Redesigning a nanobody against a Streptomyces ASCH domain

The target is an ASCH domain-containing protein from Streptomyces.

Target sequence: MNSQSLYFHPDYLDAVRAGRKTTTVRFRDPVEVGPVSLVFELDEEVILPGVVTQLTGKTVAQLSEADARADGFRDLTELHGRLRHHYPDIGPADHITVVHFRPVH

Starting nanobody, numbered sequentially along the chain: QVQLVESGGGLVQAGGSLRLSCAASRRIFSNYPMAWFRQAPGKEREFVAKIFKYTGKTTYGDSVKGRFTISRDNAEYLVYLQMDSLKPEDTAVYYCAAPGGGGSSVLAESYLYWGQGTQVTVSS

Here is the predicted structure of the unmutated complex.
Amino acid sequence: MNSQSLYFHPDYLDAVRAGRKTTTVRFRDPVEVGPVSLVFELDEEVILPGVVTQLTGKTVAQLSEADARADGFRDLTELHGRLRHHYPDIGPADHITVVHFRPVH
Amino acid sequence: QVQLVESGGGLVQAGGSLRLSCAASRRIFSNYPMAWFRQAPGKEREFVAKIFKYTGKTTYGDSVKGRFTISRDNAEYLVYLQMDSLKPEDTAVYYCAAPGGGGSSVLAESYLYWGQGTQVTVSS
């Protein structure tokens, strides 16, 4: 049984459901292609079944404006701000994973 | 490979207090909510408390609500369980845990990462 989960701030639930957020950037998180539970930290946890479709490795410095838009942000400045918020010790040379995913209908 | 380590357990009289600590790897701490479970002899693991990664929201098992407080120190990668007004019924091995799969986050089977446990004994 595959038991992996991806945890999200509740603000991202609508964007994920609408297909506006199709990636998430993870640091120090081994994620595999295949089934995943998409878990949103609402008062009661909302769990969507999903699938990780692709993993792309790069450094923080290599993130692009297209990466930011796929992650559900307007631009790279916003993405970098959220990464620093989630990972206070992250720097431009750090290796991250762009996790491609979608909810399962 | 050791990813979660509990400490701070011991013997305490009823009505007393104890603070447990969980040292978590940066990987676990940075990406998951954290929880405490406990297991008394002959019983299944019981949910005690959890704290969300992003919102910091906390949830408690009914038997500890109002007496226990979970918190996290993001700078030191530590999770605490402050236990006040301890009762003999709180005697158990306490485990720090982090989830891995889908399902309810109050069920032990939803958790992949576990520490070795720390014994808390509350004497009458």

All structures and effects on binding here are computed, reflecting how a prediction model judged the interface rather than any measurement.

The first design made the replacement N31D in the nanobody's CDR1. The asparagine hydrogen-bonded to the backbone of target F27 and R28 and to target Y87, and rested against target D29. The replacement was predicted to destabilize the complex and was dropped. The model could not place this variant reliably, but aspartate cannot donate hydrogen bonds as an amide does, and its charge may have been unwelcome beside target D29.

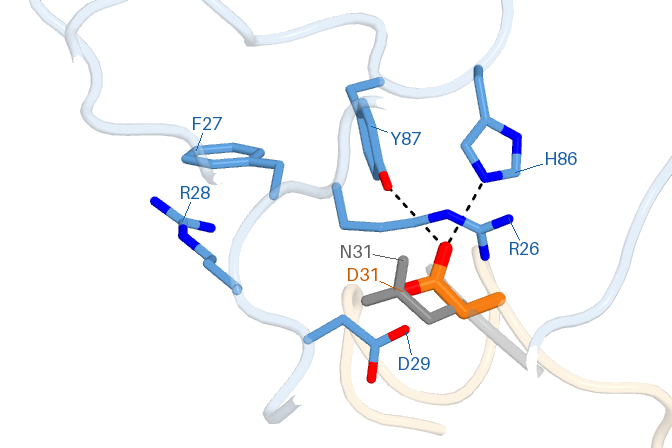
N31D near target F27, R28, D29 and Y87, with the old side chain gray, the new one orange and target residues blue. The close-ups each come from a single predicted structure, whose polar contacts are dashed; only those that persist from model to model count as bonds in the text.

F52H, in CDR2, replaced a phenylalanine that lay against target E41 and E45. The calculation rated it about level with the starting sequence, which remained the working design. Histidine kept only the E41 contact, and nanobody K53 lost a hydrogen bond to the backbone of target H86. The phenyl ring was apparently not essential.

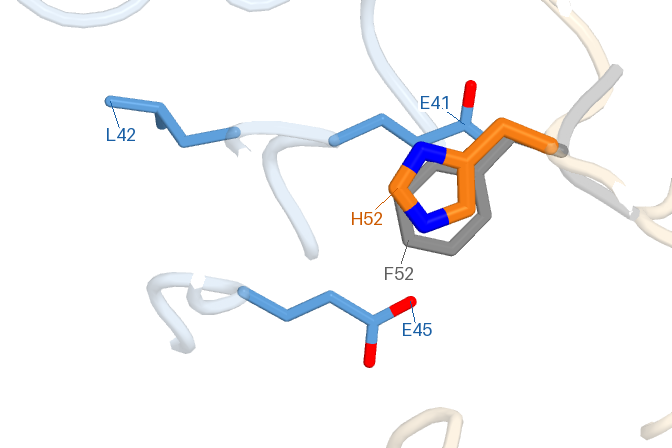
F52H with target E41, L42 and E45.

R26M changed a CDR1 arginine that leaned on target R28, bringing two positive charges together. Predicted binding was essentially unchanged, and the arginine stayed. Methionine preserved the contact without the charge, suggesting that the repulsion had cost little.

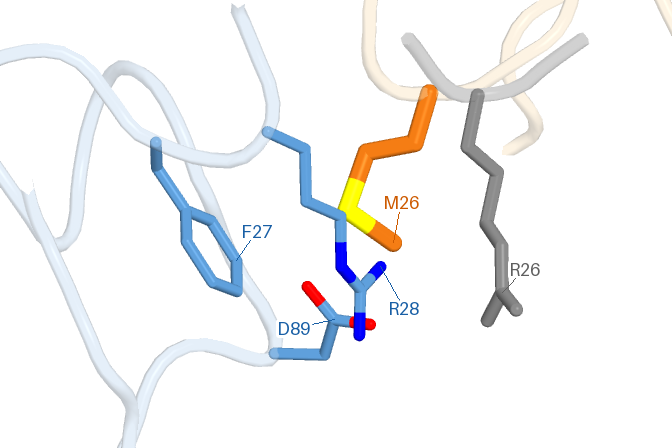
R26M with target F27, R28 and D89.

G100E added a side chain to a CDR3 glycine whose backbone hydrogen-bonded to target S5, in a strand. The model showed no preference, so the glycine was retained. Glutamate only grazed target S3, Q4 and S5, and nanobody N31 lost its bond to the backbone of target R28. These particular bonds seemed dispensable.

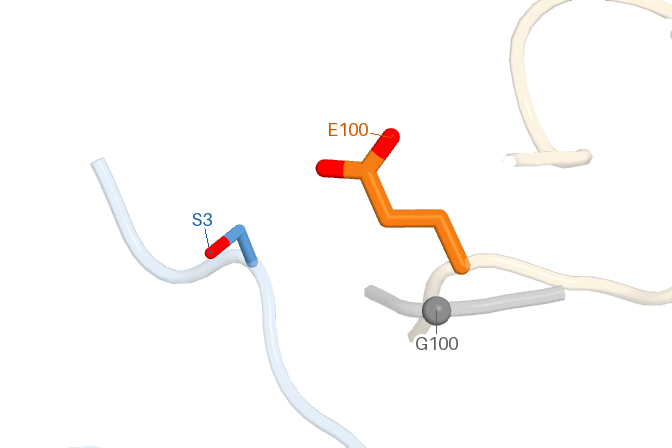
G100E near target S3.

R26F put an aromatic ring in place of the nanobody arginine beside target R28. It performed like the working design in silico and was set aside. The ring lay against target F27 as well as R28, but hydrogen bonds from nanobody N31 to target R28 and from framework Y77 to target D89 disappeared. Gains and losses may have cancelled.

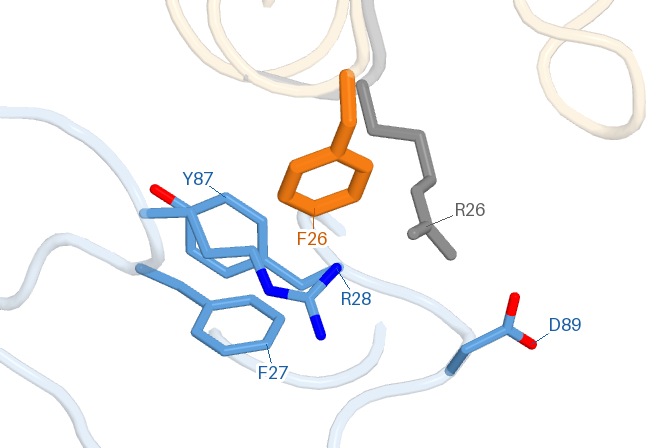
R26F with target F27, R28, Y87 and D89.

P99G removed a CDR3 proline that sat against target Y7. The variant was about as likely to bind, by the model, and was not adopted. Glycine scarcely reached Y7, so the proline's contact probably contributed little.

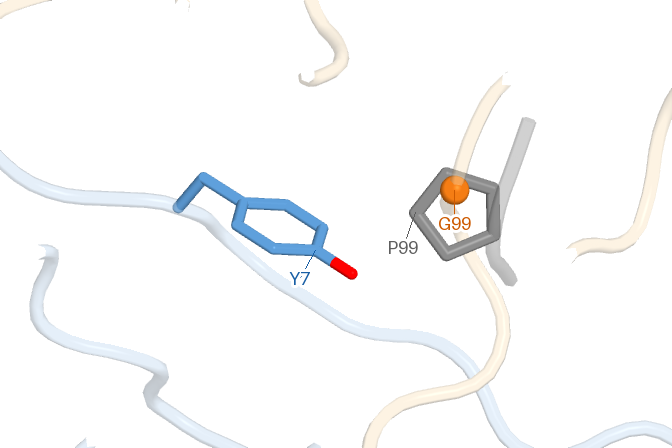
P99G beside target Y7.

G101I replaced another CDR3 glycine with a backbone hydrogen bond to target S5. The prediction hardly moved, and the working design stood. Isoleucine lost that bond and merely brushed target M1, S3, S5 and Y7, apparently finding no pocket to fill.

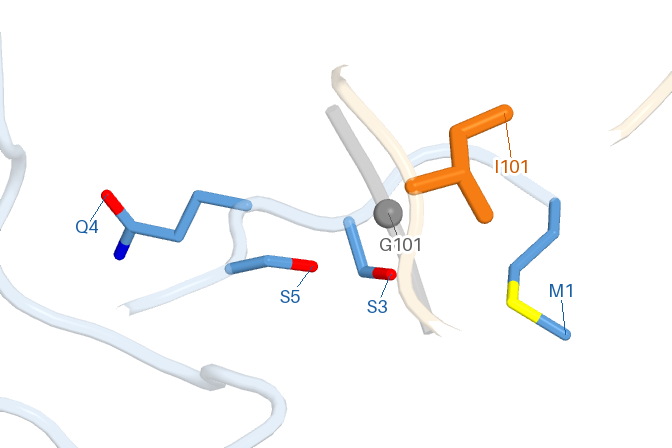
G101I with target M1, S3, Q4 and S5.

F52Q exchanged the CDR2 ring lying on target E41 and E45 for a flexible amide. It was predicted to bind more tightly and became the working design. Glutamine still rested on E41 and added a hydrogen bond to the backbone of target L42, although nanobody Y54 lost its packing against E41. A polar group able to reach the backbone plausibly suited this acidic loop better than a phenyl ring.

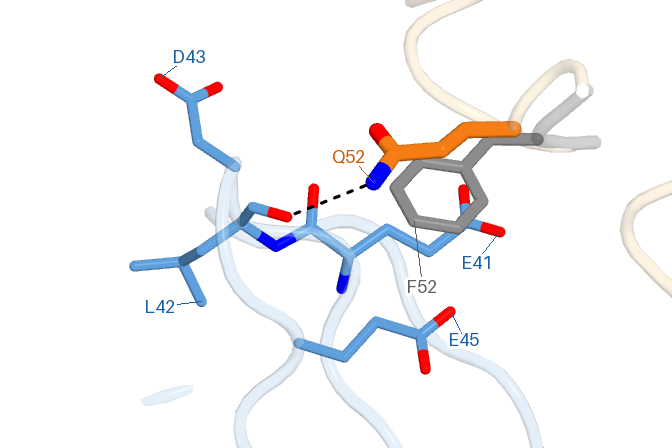
F52Q with target E41, L42, D43 and E45.

P99A/G100A/G101P rewrote part of CDR3. The proline contacted target Y7, while in the new working design the glycines only skimmed target S3 to S5. The combination was strongly disfavored by the calculation and discarded. With no reliable model of the complex, the cause was uncertain. Other single replacements had been tolerated at each position, so losing both glycines and moving the proline may have restricted the loop too much.

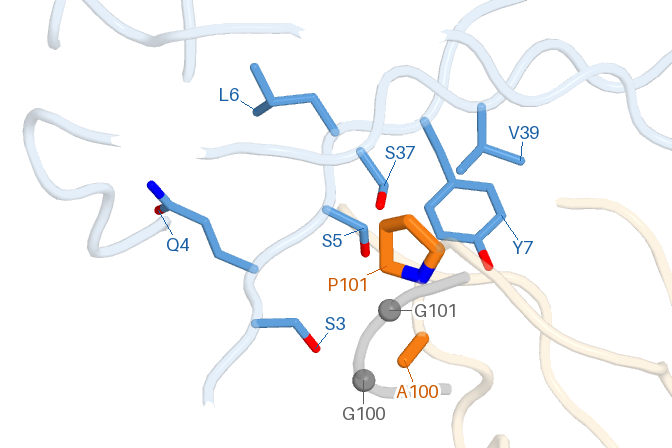
G100A and G101P, overlaid on the earlier design's pose, near target S3 to Y7, S37 and V39.

V106T changed a CDR3 valine that had no consistent contact with the target. The effect was neutral in silico, and valine was kept. The similarly shaped threonine also stayed clear of the interface, which probably explained the indifference.

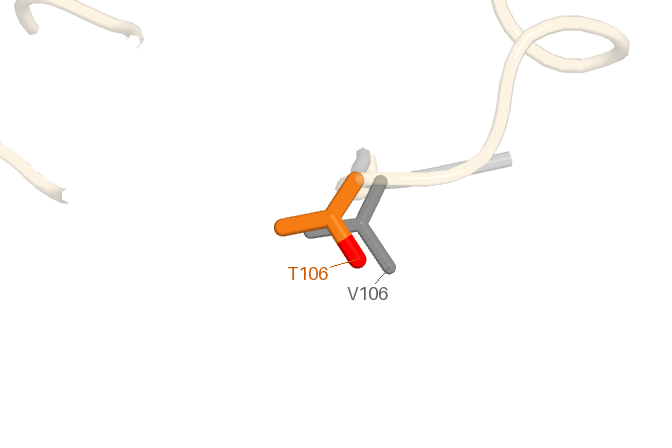
V106T, with no target residue close enough to draw.

R26F/Q52Y/S105T touched all three loops. Nanobody R26, still beside target R28, now had a salt bridge to target D89; Q52 contacted target E41 and bonded to the L42 backbone; and S105 grazed target E45. This design underperformed in silico and was dropped. The phenylalanine lay on target F27, R28 and Y87, the tyrosine contacted E41 and hydrogen-bonded to E45, and the threonine made no lasting contact. Nanobody Y54 and T55 gained contacts with target E41, but Y54 lost a bond to the backbone of target Y7. Giving up that bond, the L42 bond and the salt bridge may have outweighed the gains, though no one replacement could be blamed.

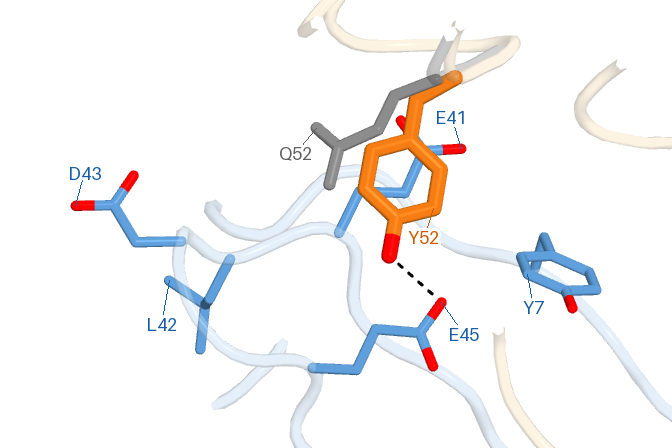
Q52Y with target Y7, E41, L42, D43 and E45.

G101R placed a long, charged side chain where the CDR3 glycine lightly touched target S3 and S5. Predicted binding stayed about the same, so it was not taken forward. Arginine only brushed target M1 and S3 and, like isoleucine, seemed to find no firm partner.

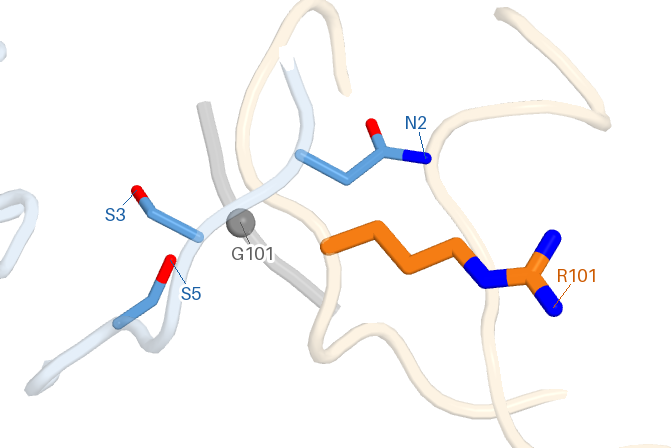
G101R near target N2, S3 and S5.

N31F/P33Y/K53Y introduced three aromatic rings. Nanobody N31 hydrogen-bonded to target F27 and Y87 and touched D29, P33 lay against target Y7, and the K53 backbone bonded to target E41. The variant was much less likely to bind, by the model, and was abandoned. No dependable pose emerged. Crowding and the loss of the asparagine's hydrogen bonds were both plausible causes, but could not be separated.

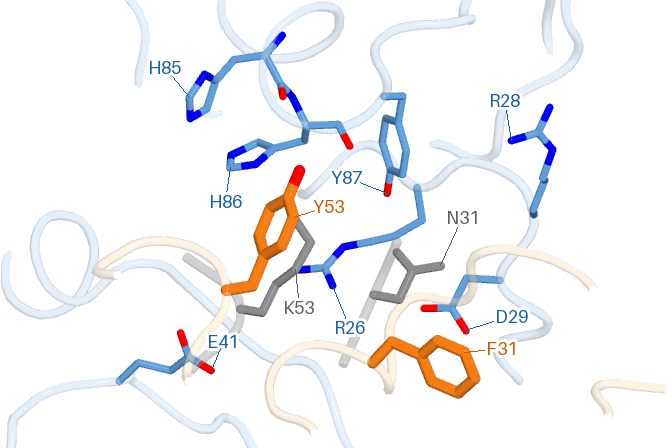
N31F and K53Y, overlaid on the earlier design's pose, near target R28, D29, E41, H86 and Y87.

In K53L/G101R/S105A, the CDR2 lysine held target E41 through its backbone, while the CDR3 glycine and serine had only glancing contacts, with target S3 and S5 and with E45 respectively. The set was predicted to stabilize the complex and became the working design. Leucine kept the E41 bond and settled against target H86, in a helix. The backbones of nanobody R101 and G102 bonded to target S5, and that of S30 to target H86, while the alanine had no regular partner. Since G101R alone had been neutral, leucine's nonpolar contact with the histidine ring was an attractive explanation, but it was not tested separately.

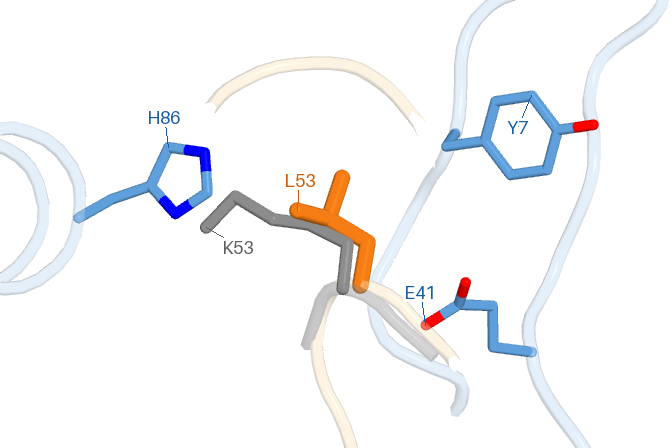
K53L with target Y7, E41 and H86.

K57N removed a CDR2 lysine that touched target D43 and formed a salt bridge with it. The calculation found little difference, and the lysine stayed. The shorter asparagine hardly reached D43. The ion pair was probably worth little, as is common where water competes for the charges.

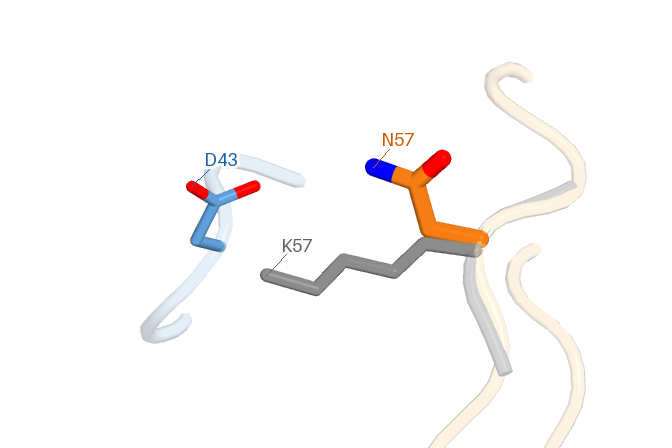
K57N beside target D43.

L53S/Y54R/G103T came next. Nanobody L53 rested on target H86, and Y54 nestled among target Y7, F8, H9 and H86 while bonding to the Y7 backbone. Both held target E41 through their backbones, and G103 in CDR3 grazed target I47. The design was predicted to bind far more weakly and was rejected. Serine hydrogen-bonded to E41 but gave up the H86 contact, and threonine only skimmed target E45 and I47. Arginine kept many of the tyrosine's contacts and added a bond to H86, but brought its charge near target R26. That repulsion and the loss of nonpolar packing could together account for the drop.

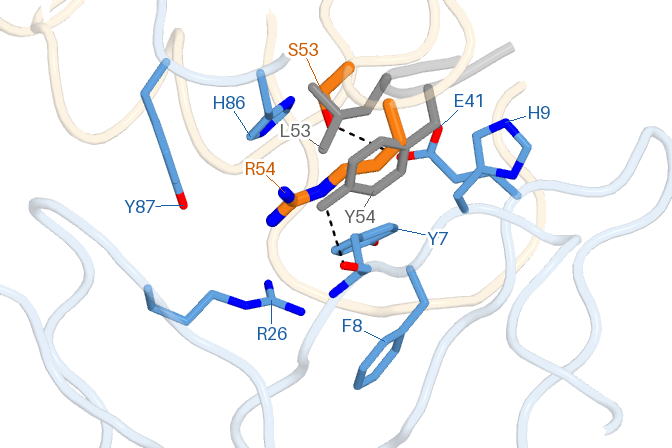
L53S and Y54R with target Y7, F8, H9, R26, E41 and H86.

Q52S shortened the CDR2 residue that lay on target E41 and bonded to the backbone of target L42. It was disfavored by the calculation, so glutamine remained. Serine made only slight contact with E41 and lost the L42 bond. Polarity alone was evidently insufficient, and glutamine's reach seemed to matter too.

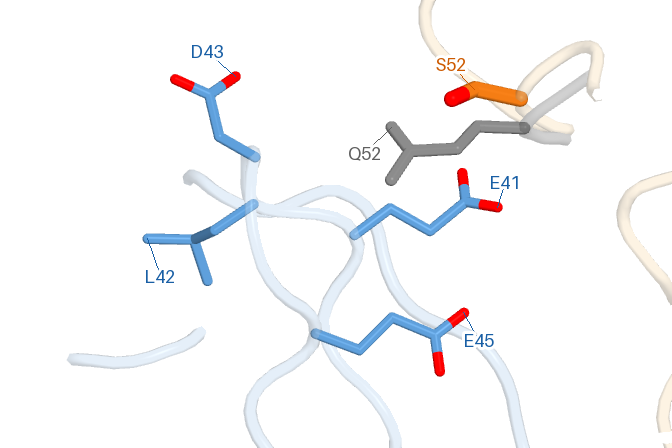
Q52S with target E41, L42, D43 and E45.

P99G/V106T/A108P altered CDR3, where the proline contacted target Y7 and the other two residues had no persistent target contacts. It outperformed the working design in silico and took its place. Glycine scarcely touched Y7, and the threonine and new proline stayed off the interface, but the backbone of nanobody G102 switched its hydrogen bond from target S5 to Y7. The replaced residues' own contacts did not explain the gain. P99G and V106T had each been neutral in earlier backgrounds, so A108P or the combination may have reshaped the loop.

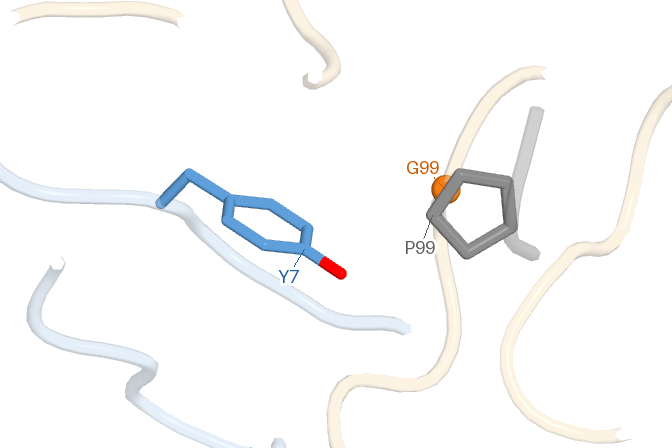
P99G beside target Y7.

L53Y/G100A/G103F enlarged three nanobody residues. L53 lay on target H86 and bonded through its backbone to target E41, while the G100 backbone bonded to target S5 and Y7, and the G103 backbone to target E45. The combination was predicted to destabilize the complex severely and was not kept. The model gave no trustworthy pose. Tyrosine may have been too bulky beside H86, or the new CDR3 side chains may have obstructed the backbone's close approach.

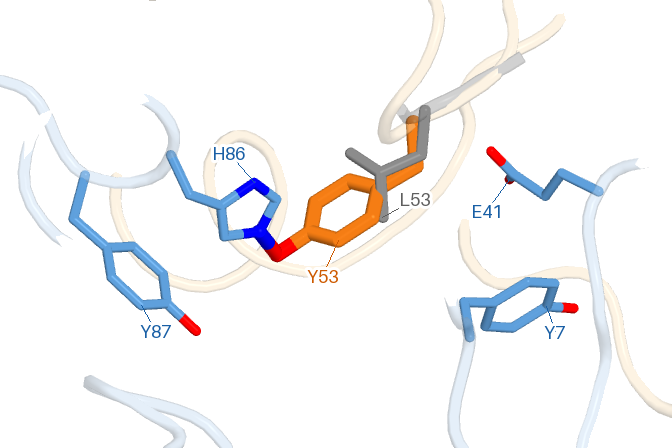
L53Y with target Y7, E41, H86 and Y87.

The best design overall carried F52Q/K53L/P99G/G101R/S105A/V106T/A108P. It far outperformed the starting nanobody in silico, although confidence in its modelled interface was only moderate.

Final sequence: QVQLVESGGGLVQAGGSLRLSCAASRRIFSNYPMAWFRQAPGKEREFVAKIQLYTGKTTYGDSVKGRFTISRDNAEYLVYLQMDSLKPEDTAVYYCAAGGRGGSATLPESYLYWGQGTQVTVSS

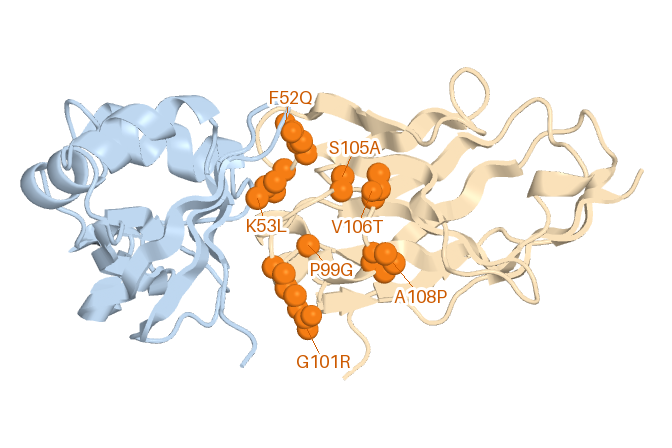
The final complex, with the target pale blue, the nanobody pale orange and the changed side chains as orange spheres.

For this target, the predictions favored a CDR2 that combined polar and nonpolar contacts: glutamine at 52 to reach the backbone of target L42, leucine at 53 against target H86, and the original tyrosine at 54 among target Y7, F8, H9 and H86. In CDR1, they favored keeping the neutral amide of N31 beside target R28, D29 and Y87. The best CDR3 met target S5, Y7 and E45 through the backbone of glycines 100, 102 and 103, with glycine at 99 and proline at 108 as part of a favorable set. Nanobody positions 26, 57, 101 and 106 tolerated the single replacements tried.

The calculations argued against aspartate at 31 and serine at 52. Less certainly, because these came only in combinations, they argued against aromatic rings at 31, 33 and 53, a positive charge at 54 near target R26, and replacing several CDR3 glycines at once.